# Mutating a nanobody against an OST-HTH/LOTUS domain-containing protein

The target was an OST-HTH/LOTUS domain-containing protein from an unclassified Pseudomonas.

Target sequence: MCCCLREAETKLAEGGWTRLEASIRWIGGTYPEQTPKRYGCSSWRHVLHESRQFEIRKFQADNERTAVWYRSKVS

Starting nanobody, numbered sequentially along the chain: DVQLVESGGGLVHPGGSLRLSCAASGRTFSTDTMGWFRQAPGKDREFVAAIITYDGETYYADSVQGRFTISRDNDKNSVYLQMNSLKPEDTAVYYCAAGSADLLGESVGDYDYWGRGTQVTVSS

Co-folded model of the target and the binder:
């Protein structure tokens, strides 16, 4: 279900966390046919939540604006 | 389609409190985010608060953080905005909105459905 979000995580993680906005851009450029609707969801954040395989946080890194971050859960 | 009806606006003195309600009806399952925006005369519509319906995560504009609380009644498809420590600069028409947001839900463009608005006036 979440291959592309996990692949984006492996390429884009910063200190163990990945910016969701960056992953959405990367997926859109790399796999333009992959959309939240194909997973029965209304947004990529919804896909992360429904997969039950990721943690989602909001926080500000350095002098950047608050962003949505995700990472794979540890089994 | 989703229909949104705001209520709870009114006149209140500075330092007072007010609770806004927004009842959603229709095909609400197509949306995952509900939010409040406000528009003062002569200004652009500005983000106030958002709540993600499936996990309850909330986001606030810096100007209202700590004073306003957004909440949701899962059973009634309703959201609320508890506004405490009100200031004259909070005076505006408050709009309820519903849509689908990948990120924080802070942009007007994240929302497909809008209510007609309810007036909040904070004055001596």
């Amino acid at each position: 279900m979440c291959c592309c979000l996990r692949e984006a995580e492996t390429k884009l993680a910063e200190g163990g966390w990945t910016r969701l906005e960056a992953s959405i851009r990367w997926i859109g450029g790399t796999y333009p046919e992959q959309t939240p609707k194909r997973y029965g969801c209304s947004s990529w954040r919804h896909v992360l939540h429904e997969s039950r395989q990721f943690e989602i946080r909001k926080f500000q890194a350095d002098n950047e604006r608050t962003a949505v971050w995700y990472r794979s859960k540890v089994s | 389609d989703v229909q949104l009806v705001e209520s709870g606006g009114g006149l209140v003195h500075p330092g007072g409190s007010l609770r806004l309600s927004c009842a959603a009806s229709g095909r609400t399952f197509s949306t995952d985010t509900m939010g409040w925006f406000r528009q003062a005369p002569g200004k652009d519509r500005e983000f106030v608060a958002a709540i993600i319906t499936y996990d309850g995560e909330t986001y606030y504009a810096d100007s209202v953080q700590g004073r306003f609380t957004i909440s949701r009644d899962n059973d009634k498809n309703s959201v609320y905005l508890q506004m405490n420590s009100l200031k004259p600069e909070d005076t505006a028409v408050y709009y309820c909105a519903a849509g689908s947001a990948d990120l924080l839900g802070e942009s007007v463009g994240d929302y497909d459905y809008w209510g007609r608005g309810t007036q909040v006036t904070v004055s001596s």

Every structure and effect on binding here is a computed estimate, and none was measured.

## Y to N at position 59, A to V at position 101, L to W at position 103

Set against the starting nanobody, this design had inferior predicted binding. It shortened a CDR2 side chain and enlarged two in CDR3. Neither nanobody could be placed reliably on the target, so contacts offered no explanation, and the start remained the incumbent.

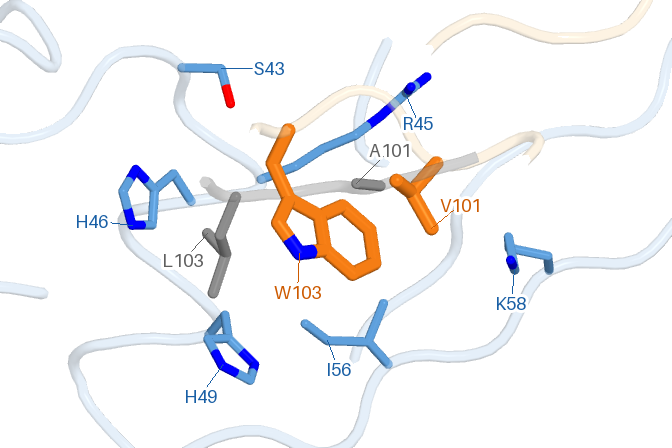
L to W at 103 and A to V at 101 near target R45, H46 and K58, with the old binder laid onto the new pose (old side chains gray, new ones orange, target residues blue). Here and below, any dashes link polar atoms that lie close in one sampled model; a bond that most other predictions lack is treated as absent in the text.

## D to Y at position 32

With Y in place of D at position 32, predicted affinity fell. An aromatic ring replaced a small acid in CDR1, but the binding geometry was uncertain both before and after. The mutation was dropped.

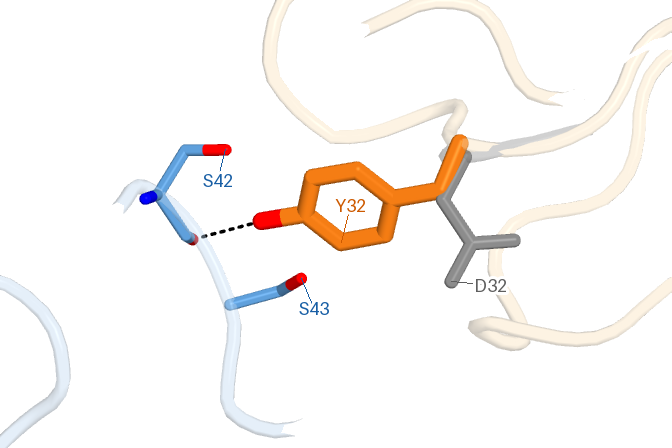
D to Y at 32 near target S42 and S43, with the old binder laid onto the new pose.

## D to R at position 32

Under D to R at position 32, modelled binding was worse. Reversing the charge also failed to produce a dependable pose, and the binder kept D32.

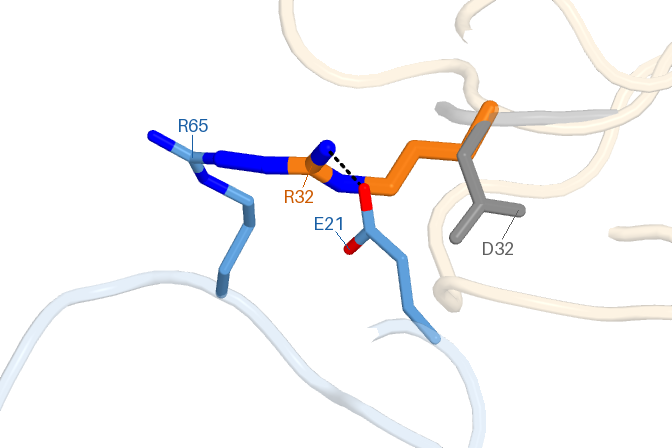
D to R at 32 near target E21 and R65, with the old binder laid onto the new pose.

## E to Y at position 106

The prediction placed E to Y at position 106 above the incumbent, and this CDR3 mutation was carried forward. The nanobody now had a credible pose, although its Y106 made no consistent contact with the target. The benefit may have been indirect, with the loss of a charge or the new ring changing how CDR3 sat.

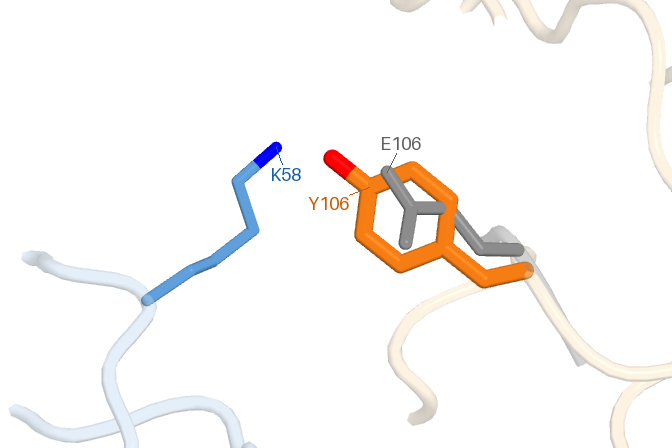
E to Y at 106 near target K58, with the old binder laid onto the new pose.

## D to L at position 32, D to H at position 55, Y to D at position 59

These mutations greatly weakened predicted binding and were discarded. In the incumbent, binder D32 hydrogen-bonded to the target's loop residues S42 and S43, and binder D55 rested against target H49. Binder Y59 hydrogen-bonded to target R45 and K58.

Leucine's side chain cannot hydrogen-bond, and aspartate lacks tyrosine's reach. Any of the three changes could have caused the loss of a reliable pose.

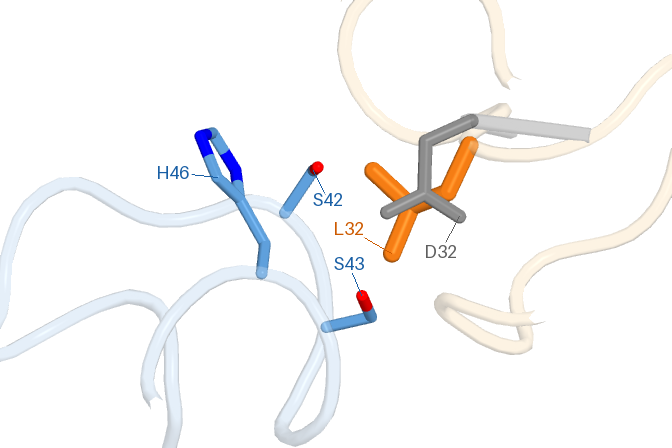
D to L at 32 near target S42, S43 and H46, with the variant laid onto the earlier pose.

## D to G at position 55

Compared with the incumbent, the glycine design was predicted to bind far more weakly, and it was rejected. Binder D55, in CDR2, had lain against H49 on a target helix. Glycine removed that side chain and allowed more backbone freedom, either of which might explain why the pose became uncertain.

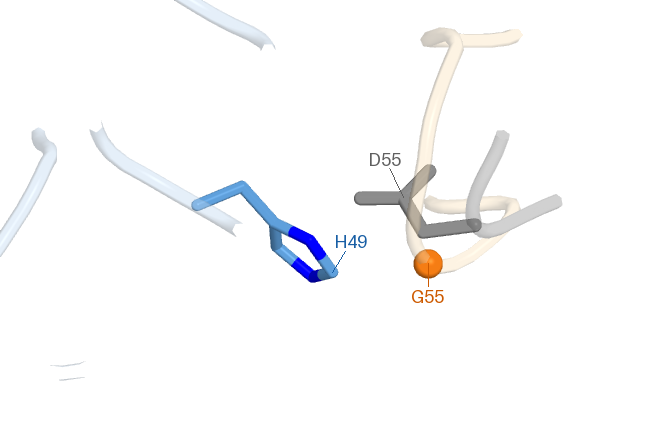
D to G at 55 near target H49.

## I to K at position 52, A to S at position 101, L to F at position 103

When these mutations entered the binder, predicted affinity fell sharply, so none was kept. Binder A101 had packed against target R45 and hydrogen-bonded to it through its own backbone. Binder I52 and L103 only grazed that arginine, with L103 also brushing target V68.

No trustworthy pose remained. A lysine beside the positive target R45 was a plausible liability, but it was not tested alone.

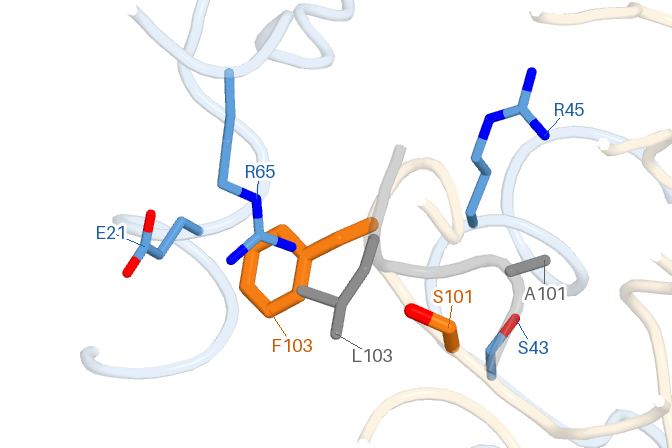
A to S at 101 and L to F at 103 near target S43, R45 and R65.

## I to Y at position 52, L to Y at position 103, L to T at position 104

Under these mutations, modelled binding was far better, and the design became the incumbent. Where I52 had only grazed target R45, binder Y52 packed against it and hydrogen-bonded to both R45 and K58 of the target. Tyrosine suits such residues because its ring can lie along their long side chains while its hydroxyl accepts a hydrogen bond.

Binder L104 had packed against target K58, T66, A67 and V68. The smaller T104 kept the packing on T66 and A67 and added a hydrogen bond from its backbone to K58. Binder Y103 made only a glancing contact with target V68.

The neighbors changed too. Binder Y54 gained a hydrogen bond to target R45, and binder Y106 now packed against target K58 and T66. Binder Y59 and A101 lost their hydrogen bonds to R45, and Y59 lost its packing on K58. The interface had rearranged, and no single mutation could be credited.

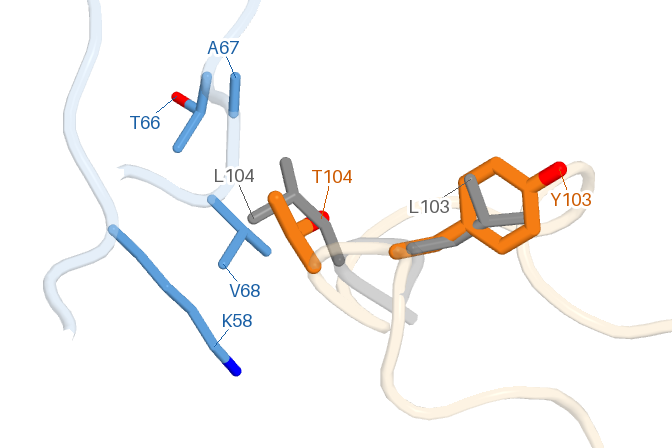
L to T at 104 and L to Y at 103 near target K58, T66, A67 and V68.

## Y to F at position 59, A to N at position 101, D to I at position 102

This design ranked far below the incumbent in predicted binding and was set aside, having no reliable pose. Binder Y59 had by now only brushed target K58, while binder A101 packed against target R45.

Binder D102 had packed against target I24, S43 and W44 and hydrogen-bonded to the backbone of W44 and R45. A carboxylate is well suited to backbone NH groups at the start of a helix, and isoleucine cannot accept such bonds. That made position 102 a likely, though unproven, source of the loss.

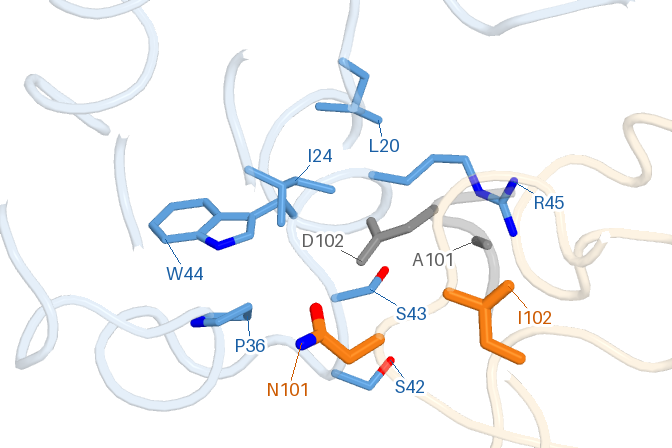
D to I at 102 and A to N at 101 near target I24, S43, W44 and R45.

## Y to D at position 54, T to Y at position 104, S to N at position 107

The predicted effect was to weaken binding greatly, and the incumbent stayed. Binder Y54 had hydrogen-bonded to target R45 and packed against target H46 and H49, a span that aspartate could hardly cover. Tyrosine may also have been too bulky where T104 met target T66 and A67. Binder S107 had only skimmed target R65. With the new pose uncertain, these effects could not be separated.

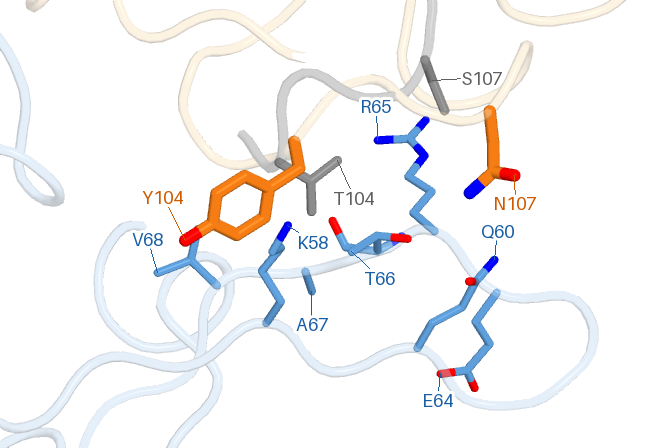
T to Y at 104 and S to N at 107 near target K58, R65, T66 and A67.

## Y to I at position 103

Against the incumbent, Y to I at position 103 gave far inferior predicted binding and was rejected. Binder Y103 had made only slight contact with target V68, so contacts did not explain why the pose became unreliable. Leucine had supported a pose earlier, so isoleucine's branching next to the backbone may have disturbed CDR3.

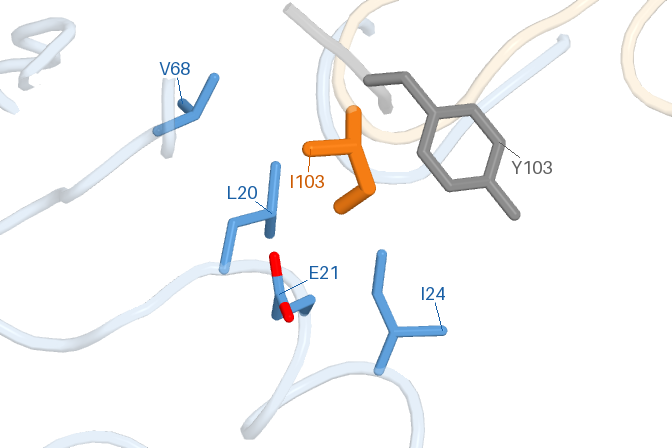
Y to I at 103 near target L20, I24 and V68.

## D to W at position 32, Y to F at position 52, T to I at position 104

With these mutations, predicted affinity dropped steeply, no dependable pose emerged, and nothing was carried forward. Tryptophan removed the carboxylate that binder D32 had offered target S42 and S43. Phenylalanine kept the ring of binder Y52 but lacked its hydroxyl for target R45 and K58. Isoleucine added bulk where binder T104 met target T66 and A67. Lost hydrogen bonds were a reasonable explanation for the combined result.

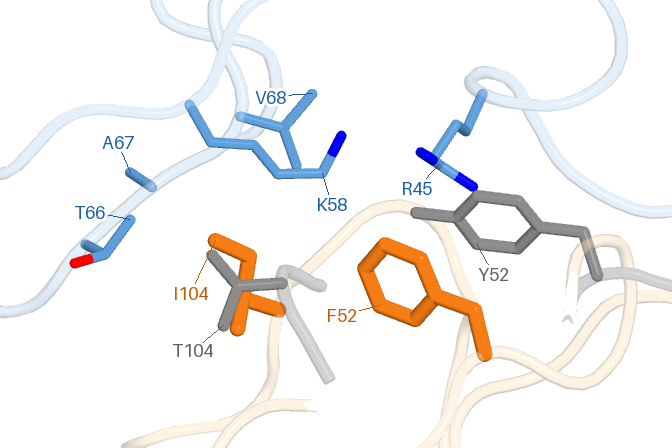
T to I at 104 and Y to F at 52 near target R45, K58, T66 and A67.

## D to E at position 55, S to R at position 100, D to R at position 110

Under this combination, computed binding was far worse, and the design, lacking a settled pose, was dropped. Binder D55 had packed against and hydrogen-bonded to target H49, a fit that the longer glutamate might have upset. Binder S100 had lightly touched target S43, and binder D110 had formed a salt bridge with target R65. The new arginines broke that pairing and may have been repelled by this basic surface.

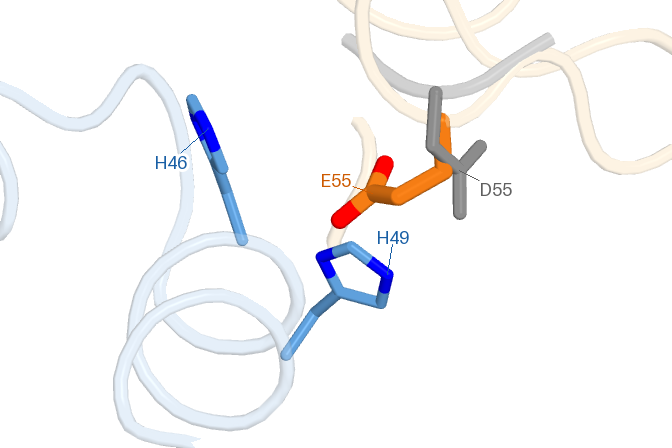
D to E at 55 near target H46 and H49, with the variant laid onto the earlier pose.

## E to D at position 57, S to R at position 100, A to I at position 101

The prediction put this design well below the incumbent, which was retained. Binder E57 and S100 had made only marginal contacts, with target R45 and S43 respectively, whereas binder A101 packed against R45. Larger side chains at 100 and 101 could have crowded the start of the target helix, but the variant had no reliable pose to confirm it.

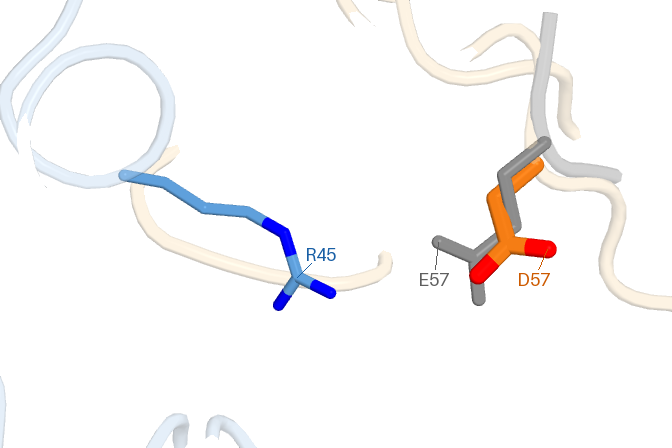
E to D at 57 near target R45, with the variant laid onto the earlier pose.

## Y to K at position 106

Y to K at position 106 weakened predicted binding severely and was discarded. Binder Y106 had packed against target K58 and T66, and with lysine the pose became uncertain. Since the original glutamate had also fared worse than tyrosine, the position seemed to favor an uncharged ring over either charge.

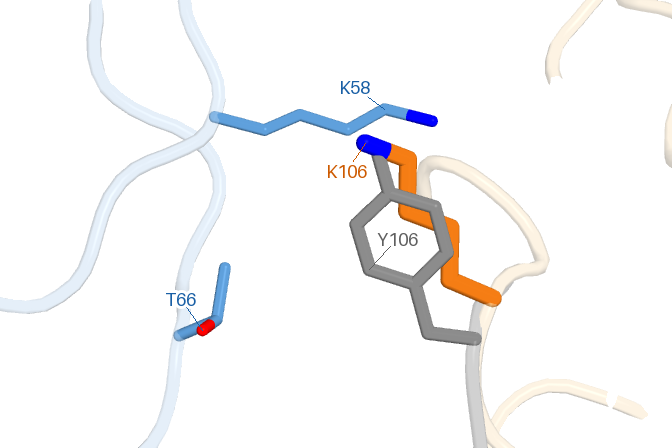
Y to K at 106 near target K58 and T66, with the variant laid onto the earlier pose.

## Y to F at position 52, Y to R at position 54, Y to W at position 59

This CDR2 design proved far inferior to the incumbent in predicted binding and was not kept. Binder position 52 lost its hydroxyl for target R45 and K58. Position 54 traded a ring against target H46 and H49 for a positive charge near R45, and position 59, only lightly touching target K58, grew bulkier. No credible pose remained to distinguish these causes.

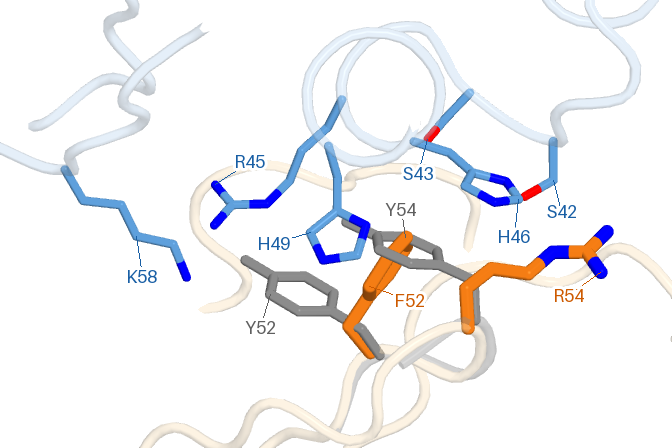
Y to R at 54 and Y to F at 52 near target R45, H46, H49 and K58, with the variant laid onto the earlier pose.

## S to L at position 30, T to Y at position 104, Y to E at position 106

When these mutations were introduced, predicted affinity fell a long way, the pose became doubtful, and the incumbent stood. Binder S30 had only brushed target S42, but binder T104 and Y106 had both engaged target K58 and T66. Glutamate might have paired with that lysine, yet any such benefit did not rescue this combination.

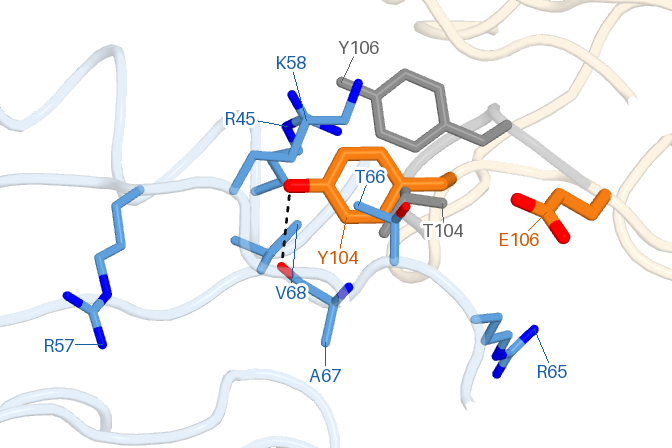
T to Y at 104 and Y to E at 106 near target K58, R65, T66 and A67.

## D to E at position 110

Under D to E at position 110, modelled binding was worse, and the mutation was rejected. Binder D110 had formed a salt bridge with target R65, whereas E110 held no consistent contact. Binder F29 also lost its packing against target K37. The charge was unchanged, so side-chain length probably mattered.

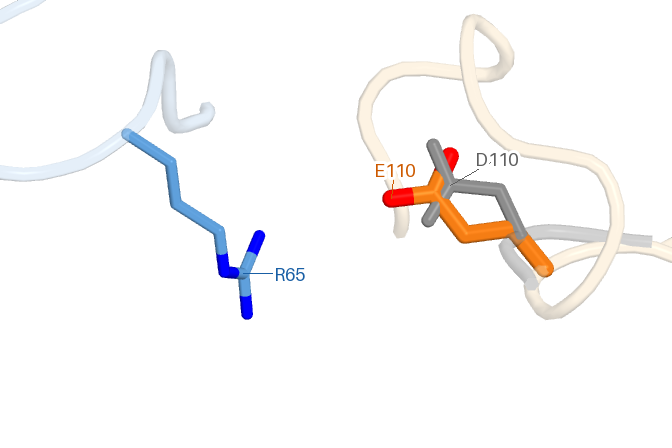
D to E at 110 near target R65.

## The resulting nanobody

The best design carried E to Y at position 106, I to Y at position 52, L to Y at position 103 and L to T at position 104. It was predicted to bind far better than the start, with moderate confidence in its interface.

Final sequence: DVQLVESGGGLVHPGGSLRLSCAASGRTFSTDTMGWFRQAPGKDREFVAAIYTYDGETYYADSVQGRFTISRDNDKNSVYLQMNSLKPEDTAVYYCAAGSADYTGYSVGDYDYWGRGTQVTVSS

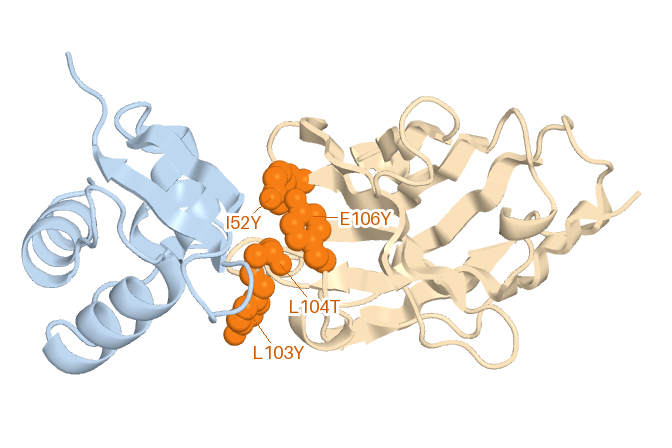
The whole final complex, with the target pale blue, the binder pale orange and side chains that differ from the start as orange spheres.

## What this target wants from a binder

The predictions favored tyrosines and short acids against a basic surface. Binder Y52 and Y54 supplied rings and hydrogen bonds around target R45, K58, H46 and H49. Binder D32 met target S42 and S43, D55 met target H49, D102 met the backbone of target W44 and R45, and D110 paired with target R65.

The favored design also kept small residues at 101 and 104, against target R45 and target T66 and A67 respectively. Binder Y106 covered target K58 and T66, and binder F29 rested on target K37.

Single mutations gave the clearest warnings: the predictions disfavored glycine at 55, isoleucine at 103, either charge tried at 106, glutamate at 110 and, on the starting nanobody, tyrosine or arginine at 32. Grouped mutations argued more tentatively against adding positive charge, enlarging 101 or 104, or removing the hydrogen-bonding groups at 52 and 102.